# Side-chain replacements in a nanobody against acyl carrier protein

The target is an acyl carrier protein from Alphaproteobacteria: MAIWDQLTAVLRTQFKDGALPVTVETTASDVPGWDSLAHIRFILAVEKGFGIKFRTAEISSFDNLGDLAAMIAQKLQ

The starting binder is a 125-residue nanobody: QVQLQESGGGLVQAGGSLRLSCAASGGTFSINRMGWFRQAPGKEREFVAASNFSLGITYYADSVRGRFTISRDNAKNTVYLEMNSLKPEDTAVYYCAAPDPHKFALKRPDSYEFWGQGTQVTVSS

Computed backbone of the complex, before any changes:
Amino acid sequence: MAIWDQLTAVLRTQFKDGALPVTVETTASDVPGWDSLAHIRFILAVEKGFGIKFRTAEISSFDNLGDLAAMIAQKLQ
Amino acid sequence: QVQLQESGGGLVQAGGSLRLSCAASGGTFSINRMGWFRQAPGKEREFVAASNFSLGITYYADSVRGRFTISRDNAKNTVYLEMNSLKPEDTAVYYCAAPDPHKFALKRPDSYEFWGQGTQVTVSS
Repeated sequence: MAIWDQLTAVLRTQFKDGALPVTVETTASDVPGWDSLAHIRFILAVEKGFGIKFRTAEISSFDNLGDLAAMIAQKLQ
Repeated sequence: QVQLQESGGGLVQAGGSLRLSCAASGGTFSINRMGWFRQAPGKEREFVAASNFSLGITYYADSVRGRFTISRDNAKNTVYLEMNSLKPEDTAVYYCAAPDPHKFALKRPDSYEFWGQGTQVTVSS
């Protein structure tokens, strides 16, 4: 099952936009309403959705959804 | 210790093509995540291309998108940068680099721990 499909589903749910266009290069600034509180909510939703936990340093260690997908893949191994 | 060696640079006319190679050796290094950067005289090093090959995630700088292709040959432990439709603005020393295992932002130079010595690409008009 694609990590990407689940990640984008979490994103669209958290930002209440089922048709939100995203790519691996999508950043927080590309998504309306992605402020610091929304970032925390999104990270928690990702952790819950994948059954993983990020270290504090990891939460700020990616720039885009592609980097985040790679981080998730590493956690699931 | 991990060593990266670029090759394949040279002089080429505008519109031409070159393929750069980056051979990785030493230790138990994996070429799963790799980047290419370049530095023109008097300019800062800039991002060109990077990939997480196992996930099929690839990034290109806007200035090279559609003209350059990053790839690898895992059996040879080598990463390539195929450069087509070359322009004088592509003239630079090209570096391959391998990231710190804990840094995931592949477009950032400060994510990269190991760097090659560089290979000169010169595109004449």

Residues are numbered sequentially along each chain, without an antibody numbering scheme. The site combines a helical surface of the target, including G66, D67, A70, M71, A73 and Q74, with loop residues such as V24, E25, D63 and N64. The binder's CDR2 and CDR3 loops cover it, while K107 and framework residue R65 form salt bridges with target E25.

All structures and binding effects here, however plausible, are predictions rather than measurements. Each round modifies the best design so far, called the parent, and is judged against it.

## Round 1: I57N/Y59V/R108Y

In CDR2, I57 rests on target V24 and G66, while Y59 lies against target V24, E25 and N64 and hydrogen-bonds to N64 and D67. In CDR3, R108 forms a salt bridge with target D63.

Looking at I57N/Y59V/R108Y, the predicted binding verdict is strongly unfavorable, and the parent stays. No reliable complex emerges. Nonpolar surface, hydrogen bonding and a positive charge go together, so no single loss can be blamed.

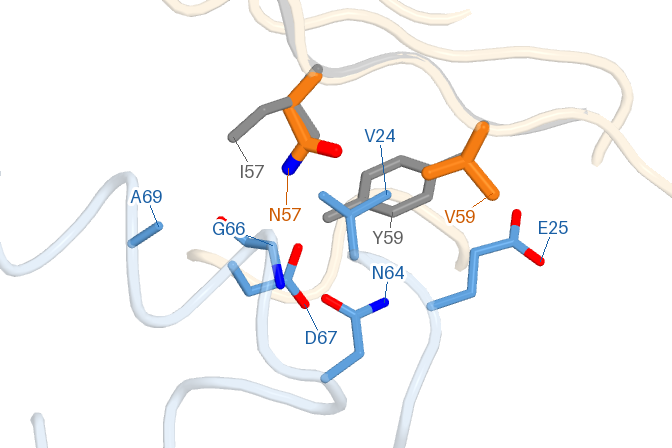
Y59V and I57N overlaid on the parent's pose near target V24, E25, N64 and D67, with old side chains gray, new ones orange and target residues blue. Each close-up shows one of several predicted models, with close polar atoms joined by dashes; the text goes by what most predictions agree on, which may be fewer bonds.

## Round 2: L106S

L106, in CDR3, only grazes target D67.

In the model, L106S seems to hurt binding badly and is dropped. The binder's placement becomes uncertain, which so faint a contact does not explain. Leucine may support the loop's shape in a way that small, polar serine cannot.

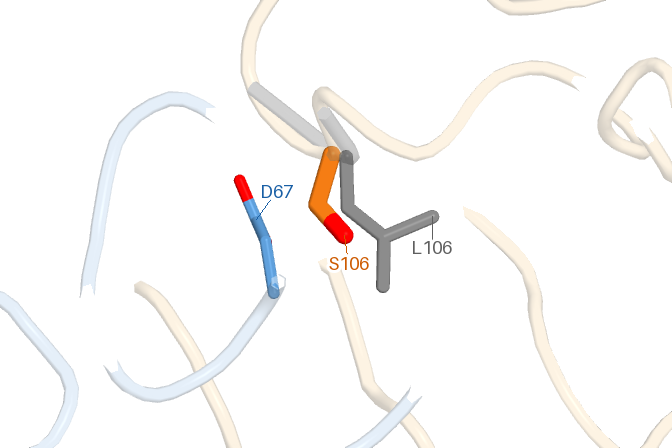
L106S overlaid on the parent's pose beside target D67.

## Round 3: I57Y/Y59Q/F104I

I57 and Y59 cover the area around target V24, and the ring of F104, in CDR3, lies on target A70, M71 and Q74.

This mutant looks like a large step backward in predicted binding and is set aside. It has no dependable docking arrangement. Losing the rings at 59 and 104 could be costly, but the replacements cannot be judged separately.

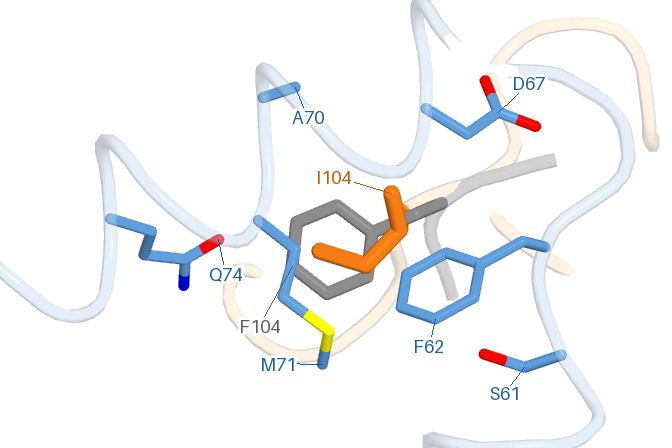
F104I with target S61, F62, D67, A70, M71 and Q74.

## Round 4: L55V

L55, in CDR2, touches A70 and A73 on the target helix.

For L55V, the computed verdict is unfavorable, so leucine stays. V55 keeps target A70 but loses A73, while binder A105 gains contact with target D63. Valine is shorter and branches next to the backbone, so it probably cannot reach as far along the helix.

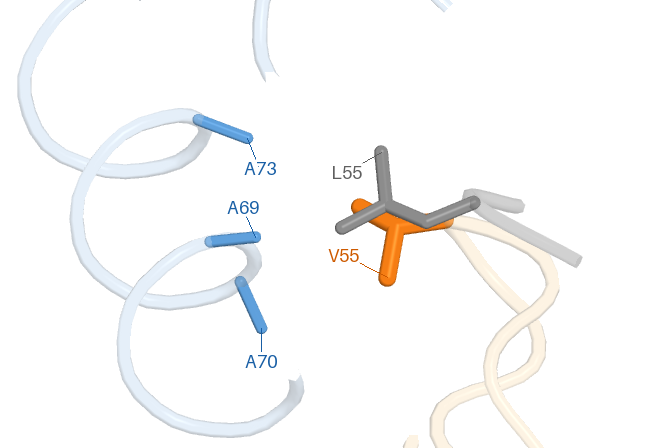
L55V facing target A69, A70 and A73.

## Round 5: I57L/F104L/A105I

I57 sits on target V24 and G66, and F104 on target A70, M71 and Q74. A105, in CDR3, brushes target S61, D63 and D67.

The combination seems to hurt predicted binding severely and is discarded. The model cannot place it with confidence. All the new residues are hydrophobic, like the old ones, which suggests that shape matters as well as chemical class.

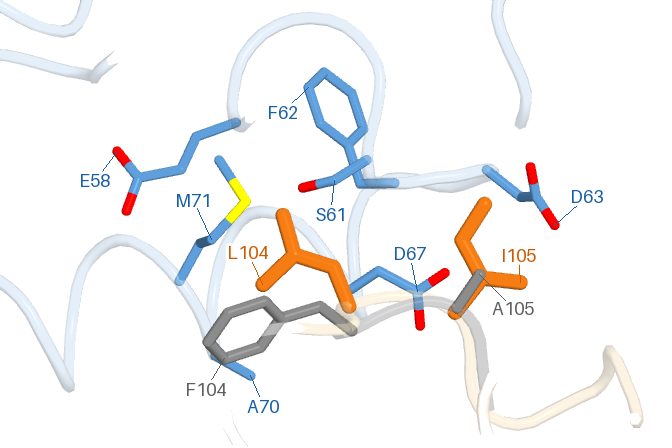
F104L and A105I overlaid on the parent's pose near target S61, D63, A70 and M71.

## Round 6: I57F/T58H/F104I

I57 and F104 have the contacts just described, while T58, in CDR2, has no lasting contact with the target.

This mutant looks like an improvement in the prediction and becomes the parent. F57 adds target M1 and A69 to V24 and G66, and H58 skims target V24 and E25. I104 keeps target A70 and M71 but trades Q74 for S61, F62 and D67.

The neighbors adjust too. Binder Y60 gains a backbone hydrogen bond to target E25, and L55 loses target A73. Y59 gains target G66 but loses hydrogen bonds to N64 and the D67 backbone. Broader nonpolar coverage by F57 is a plausible benefit, though it is not isolated. F104I also appeared in round 3, showing how little a combined result says about one replacement.

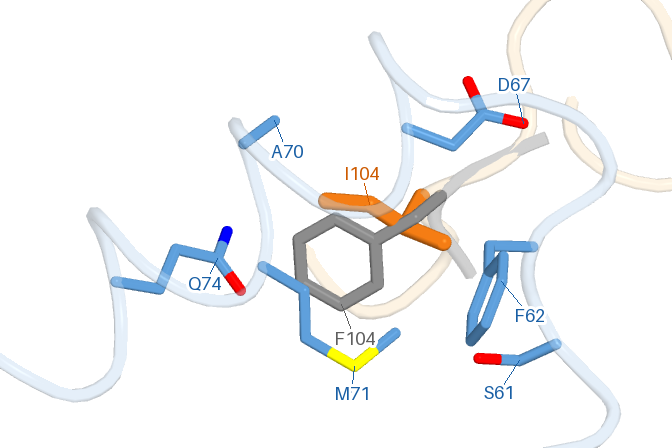
F104I among target S61, F62, D67, A70, M71 and Q74.

## Round 7: Y59I

In the new parent, Y59 lies against target V24, E25 and G66.

With Y59I, the predicted verdict is strongly unfavorable, and tyrosine is kept. No convincing complex forms. This replacement stands alone, so it shows that a hydrophobic side chain is not enough here. The long, flat ring probably fits the site in a way isoleucine cannot.

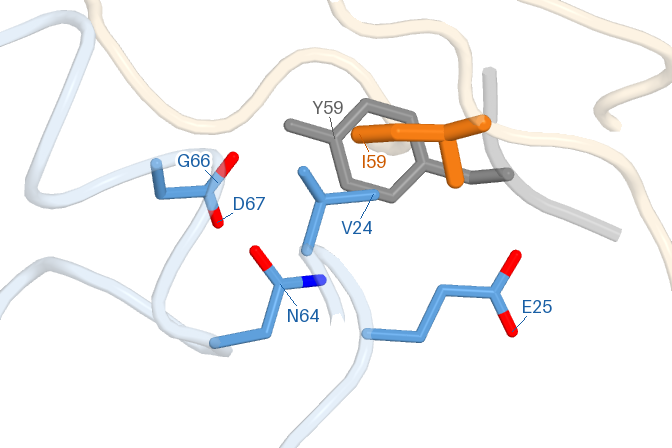
Y59I beside target V24, E25, N64, G66 and D67.

## Round 8: L106M

L106 still makes only glancing contact with target D67.

L106M seems to help predicted binding and is carried forward. M106 forms a hydrogen bond to target D67 through its backbone, so the side chain's role is likely indirect. Flexible methionine may let CDR3 settle closer while retaining the nonpolar bulk that serine lacked.

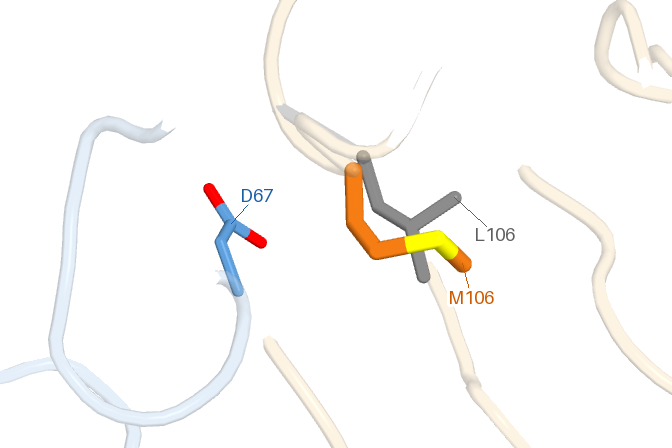
L106M next to target D67.

## Round 9: L55I/M106V/R108Q

L55 touches target A70, and the M106 backbone bonds to target D67. R108 pairs with target D63 and hydrogen-bonds to the backbone of target S60.

As modelled, this mutant is a major step backward, and the parent stands. Its binding position is unresolved. Glutamine cannot form the salt bridge, and branching near the backbone may suit neither 55 nor 106.

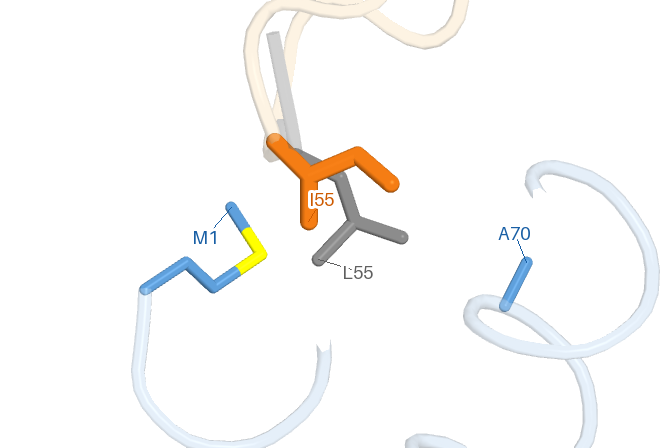
L55I overlaid on the parent's pose near target M1 and A70.

## Round 10: L55I/I104Y/R108N

L55 meets target A70, I104 reaches target S61, F62, D67, A70 and M71, and R108 holds target S60 and D63.

The computed verdict on this set is strongly unfavorable, and it is not kept. No trustworthy pose results. Like round 9, it combines isoleucine at 55 with an uncharged residue at 108, so it reveals little about tyrosine at 104.

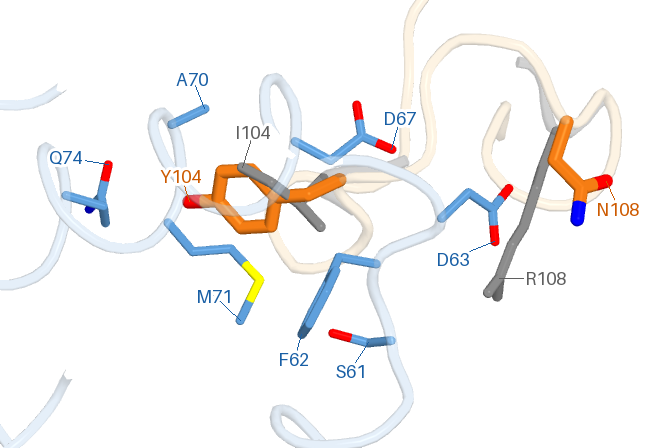
I104Y and R108N with target F62, D63, D67, A70 and M71.

## Round 11: F57W/P101Y/R108Y

F57 covers target M1, V24, G66 and A69. P101, in CDR3, lightly touches target Q74, and R108 pairs with target D63.

These replacements seem to hurt modelled binding greatly, leaving the parent in place. The docking is uncertain. Tryptophan may crowd the helix, removing proline may loosen CDR3, and tyrosine lacks arginine's charge. Any of these could contribute.

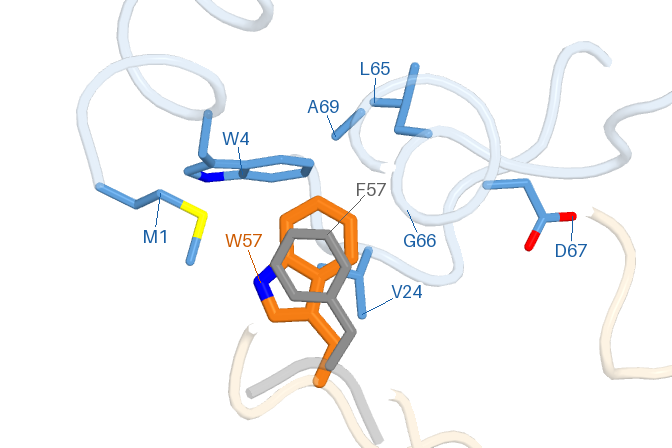
F57W overlaid on the parent's pose near target M1, W4, V24, G66 and A69.

## Round 12: L55M/I104F/D110E

L55 contacts only target A70, and I104 spans the area from target S61 to M71. D110, in CDR3, makes no persistent target contact.

The mutant looks like an improvement in predicted binding and becomes the parent. M55 stretches across target M1, A69, A70 and A73. The restored F104 returns to target A70, M71 and Q74, while E110 remains off the interface. A long, unbranched side chain should suit the small alanines on this helix, although the gain belongs to the whole set.

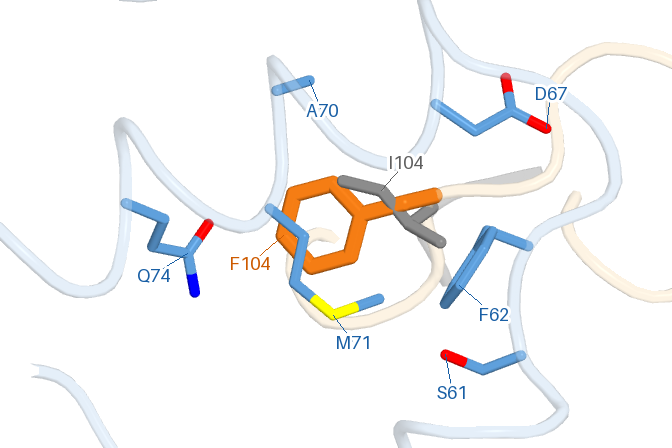
I104F with target S61, F62, D67, A70, M71 and Q74.

## Round 13: P101Y/H102N/F104Q

In CDR3, P101 and H102 both graze target Q74, and F104 rests on target A70, M71 and Q74.

Here the predicted verdict is unfavorable, and the parent is retained. Y101 still only grazes target Q74, and N102 loses touch. Q104 keeps target A70 and M71 and hydrogen-bonds to Q74. An exposed hydrogen bond competes with water and may not repay the loss of a nonpolar ring, though the other replacements could also contribute.

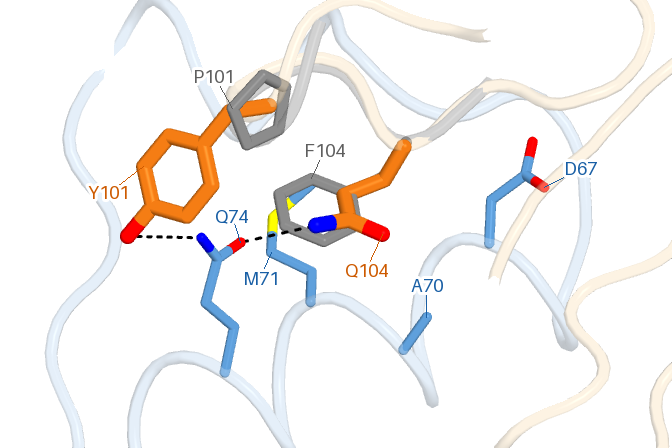
F104Q and P101Y near target D67, A70, M71 and Q74.

## Round 14: M55I

M55 lies across target M1, A69, A70 and A73.

M55I seems to hurt computed binding sharply, so methionine stays. I55 retains only target A70. Binder F57 picks up target W4, while Y59 loses contact with target N64. Together with L55V, this suggests that position 55 needs reach and tolerates branching near the backbone poorly.

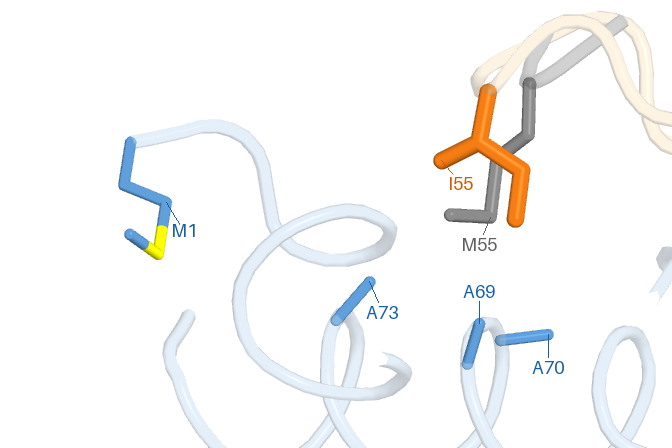
M55I facing target M1, A69, A70 and A73.

## Round 15: F57M/Y59S/K107Q

F57 covers target M1, V24, G66 and A69. Y59 contacts target V24, E25, N64 and G66 and again bonds to the D67 backbone. K107, in CDR3, forms a salt bridge with target E25.

In the prediction, this mutant is a large step backward and is dropped. It finds no well-defined pose. Given round 7, losing Y59 may be enough, but the F57 ring and a charge disappear as well.

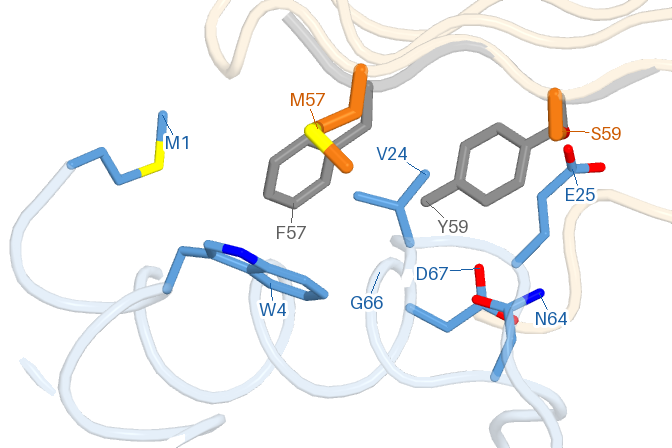
F57M and Y59S overlaid on the parent's pose near target M1, V24, E25, N64 and G66.

## Round 16: P101S/A105G/R108K

P101 skims target Q74, and A105 skims target S61, F62, D63 and D67. R108 engages target S60 and D63.

The modelled verdict is strongly unfavorable, and nothing is carried forward. The complex cannot be predicted reliably. Serine and glycine may make CDR3 too flexible, while lysine keeps the charge but lacks arginine's broad hydrogen-bonding group.

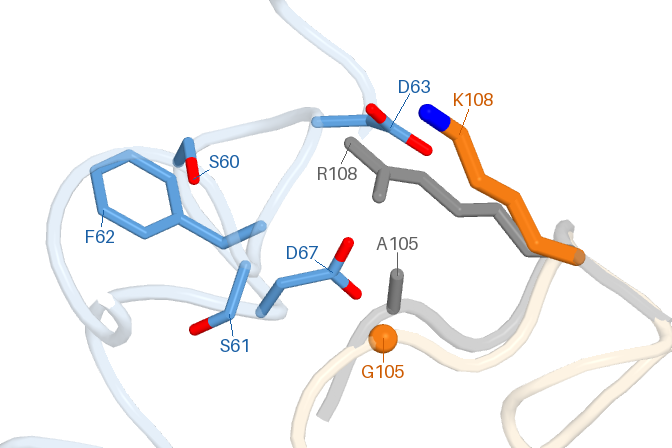
R108K and A105G overlaid on the parent's pose near target S60, S61, D63 and D67.

## Round 17: A105V/M106I/R108K

A105 sits at the edge of the target's S61 to D63 loop, the M106 backbone bonds to target D67, and R108 bridges target S60 and D63.

This set seems to hurt predicted binding heavily, and the parent remains. No clear binding mode appears. Adjacent branched residues could distort CDR3, and lysine again changes alongside other positions, leaving its own effect unknown.

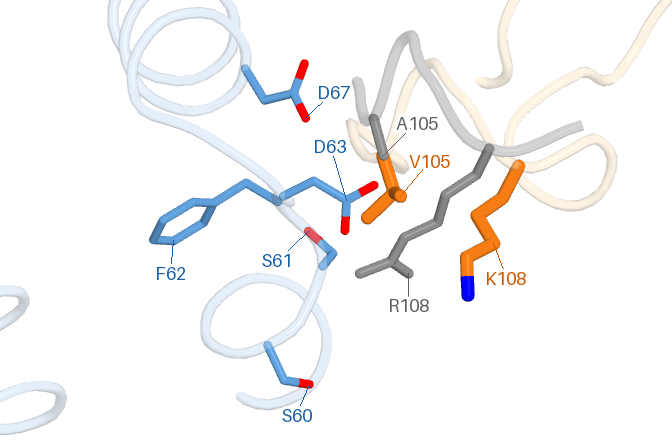
A105V and R108K beside target S60, S61, F62, D63 and D67.

## Round 18: P101T/F104L/R108L

P101 lies near target Q74, F104 covers target A70, M71 and Q74, and R108 pairs with target D63.

The mutant looks like a major step backward in computed binding and is not adopted. Its placement is unreliable. Leucine at 108 offers the aspartate neither charge nor hydrogen bonds, and the loop also loses a proline and an aromatic ring.

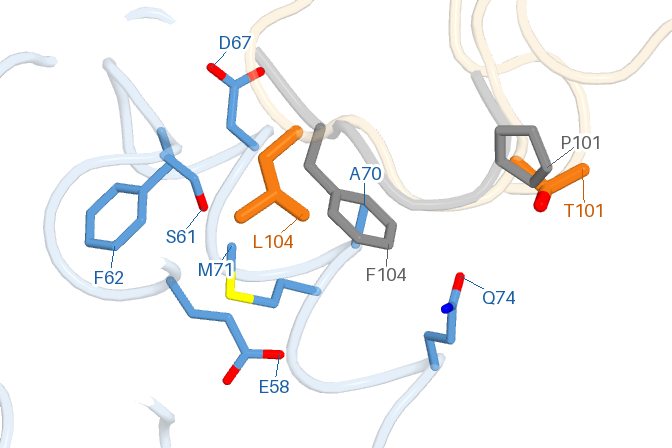
F104L and P101T overlaid on the parent's pose near target D67, A70, M71 and Q74.

## The resulting design

The best design comes from round 12: QVQLQESGGGLVQAGGSLRLSCAASGGTFSINRMGWFRQAPGKEREFVAASNFSMGFHYYADSVRGRFTISRDNAKNTVYLEMNSLKPEDTAVYYCAAPDPHKFAMKRPESYEFWGQGTQVTVSS

It carries L55M/I57F/T58H/L106M/D110E relative to the start. It is predicted to bind far better, and its interface is modelled with confidence.

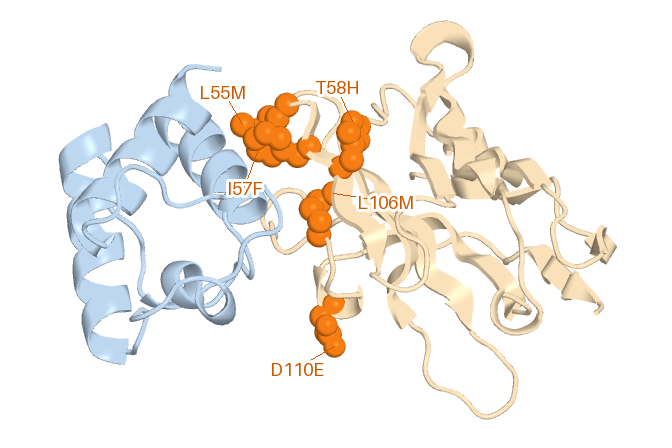
The whole final complex, with the target pale blue, the binder pale orange and side chains that differ from the start as orange spheres.

## What this target wants from a binder

The predictions favor broad nonpolar coverage of the target helix. Long, flexible M55 covers target A69, A70 and A73, and aromatic F57 covers target V24 and G66, with both reaching M1. F104 lies over target A70, M71 and Q74, although isoleucine there also appeared in an improved design. Methionine is preferred at 106, where the backbone bonds to target D67.

They also favor keeping Y59, between target V24 and D67, and positive partners for the acidic loop residues: binder R65 and K107 for target E25, and R108 for target D63. Every variant that replaced R108 fared far worse in the model, though none changed it alone. The contributions of H58 and E110 remain unknown.

The clearest replacements to avoid, each computed to weaken binding on its own, are valine or isoleucine at 55, isoleucine at 59 and serine at 106.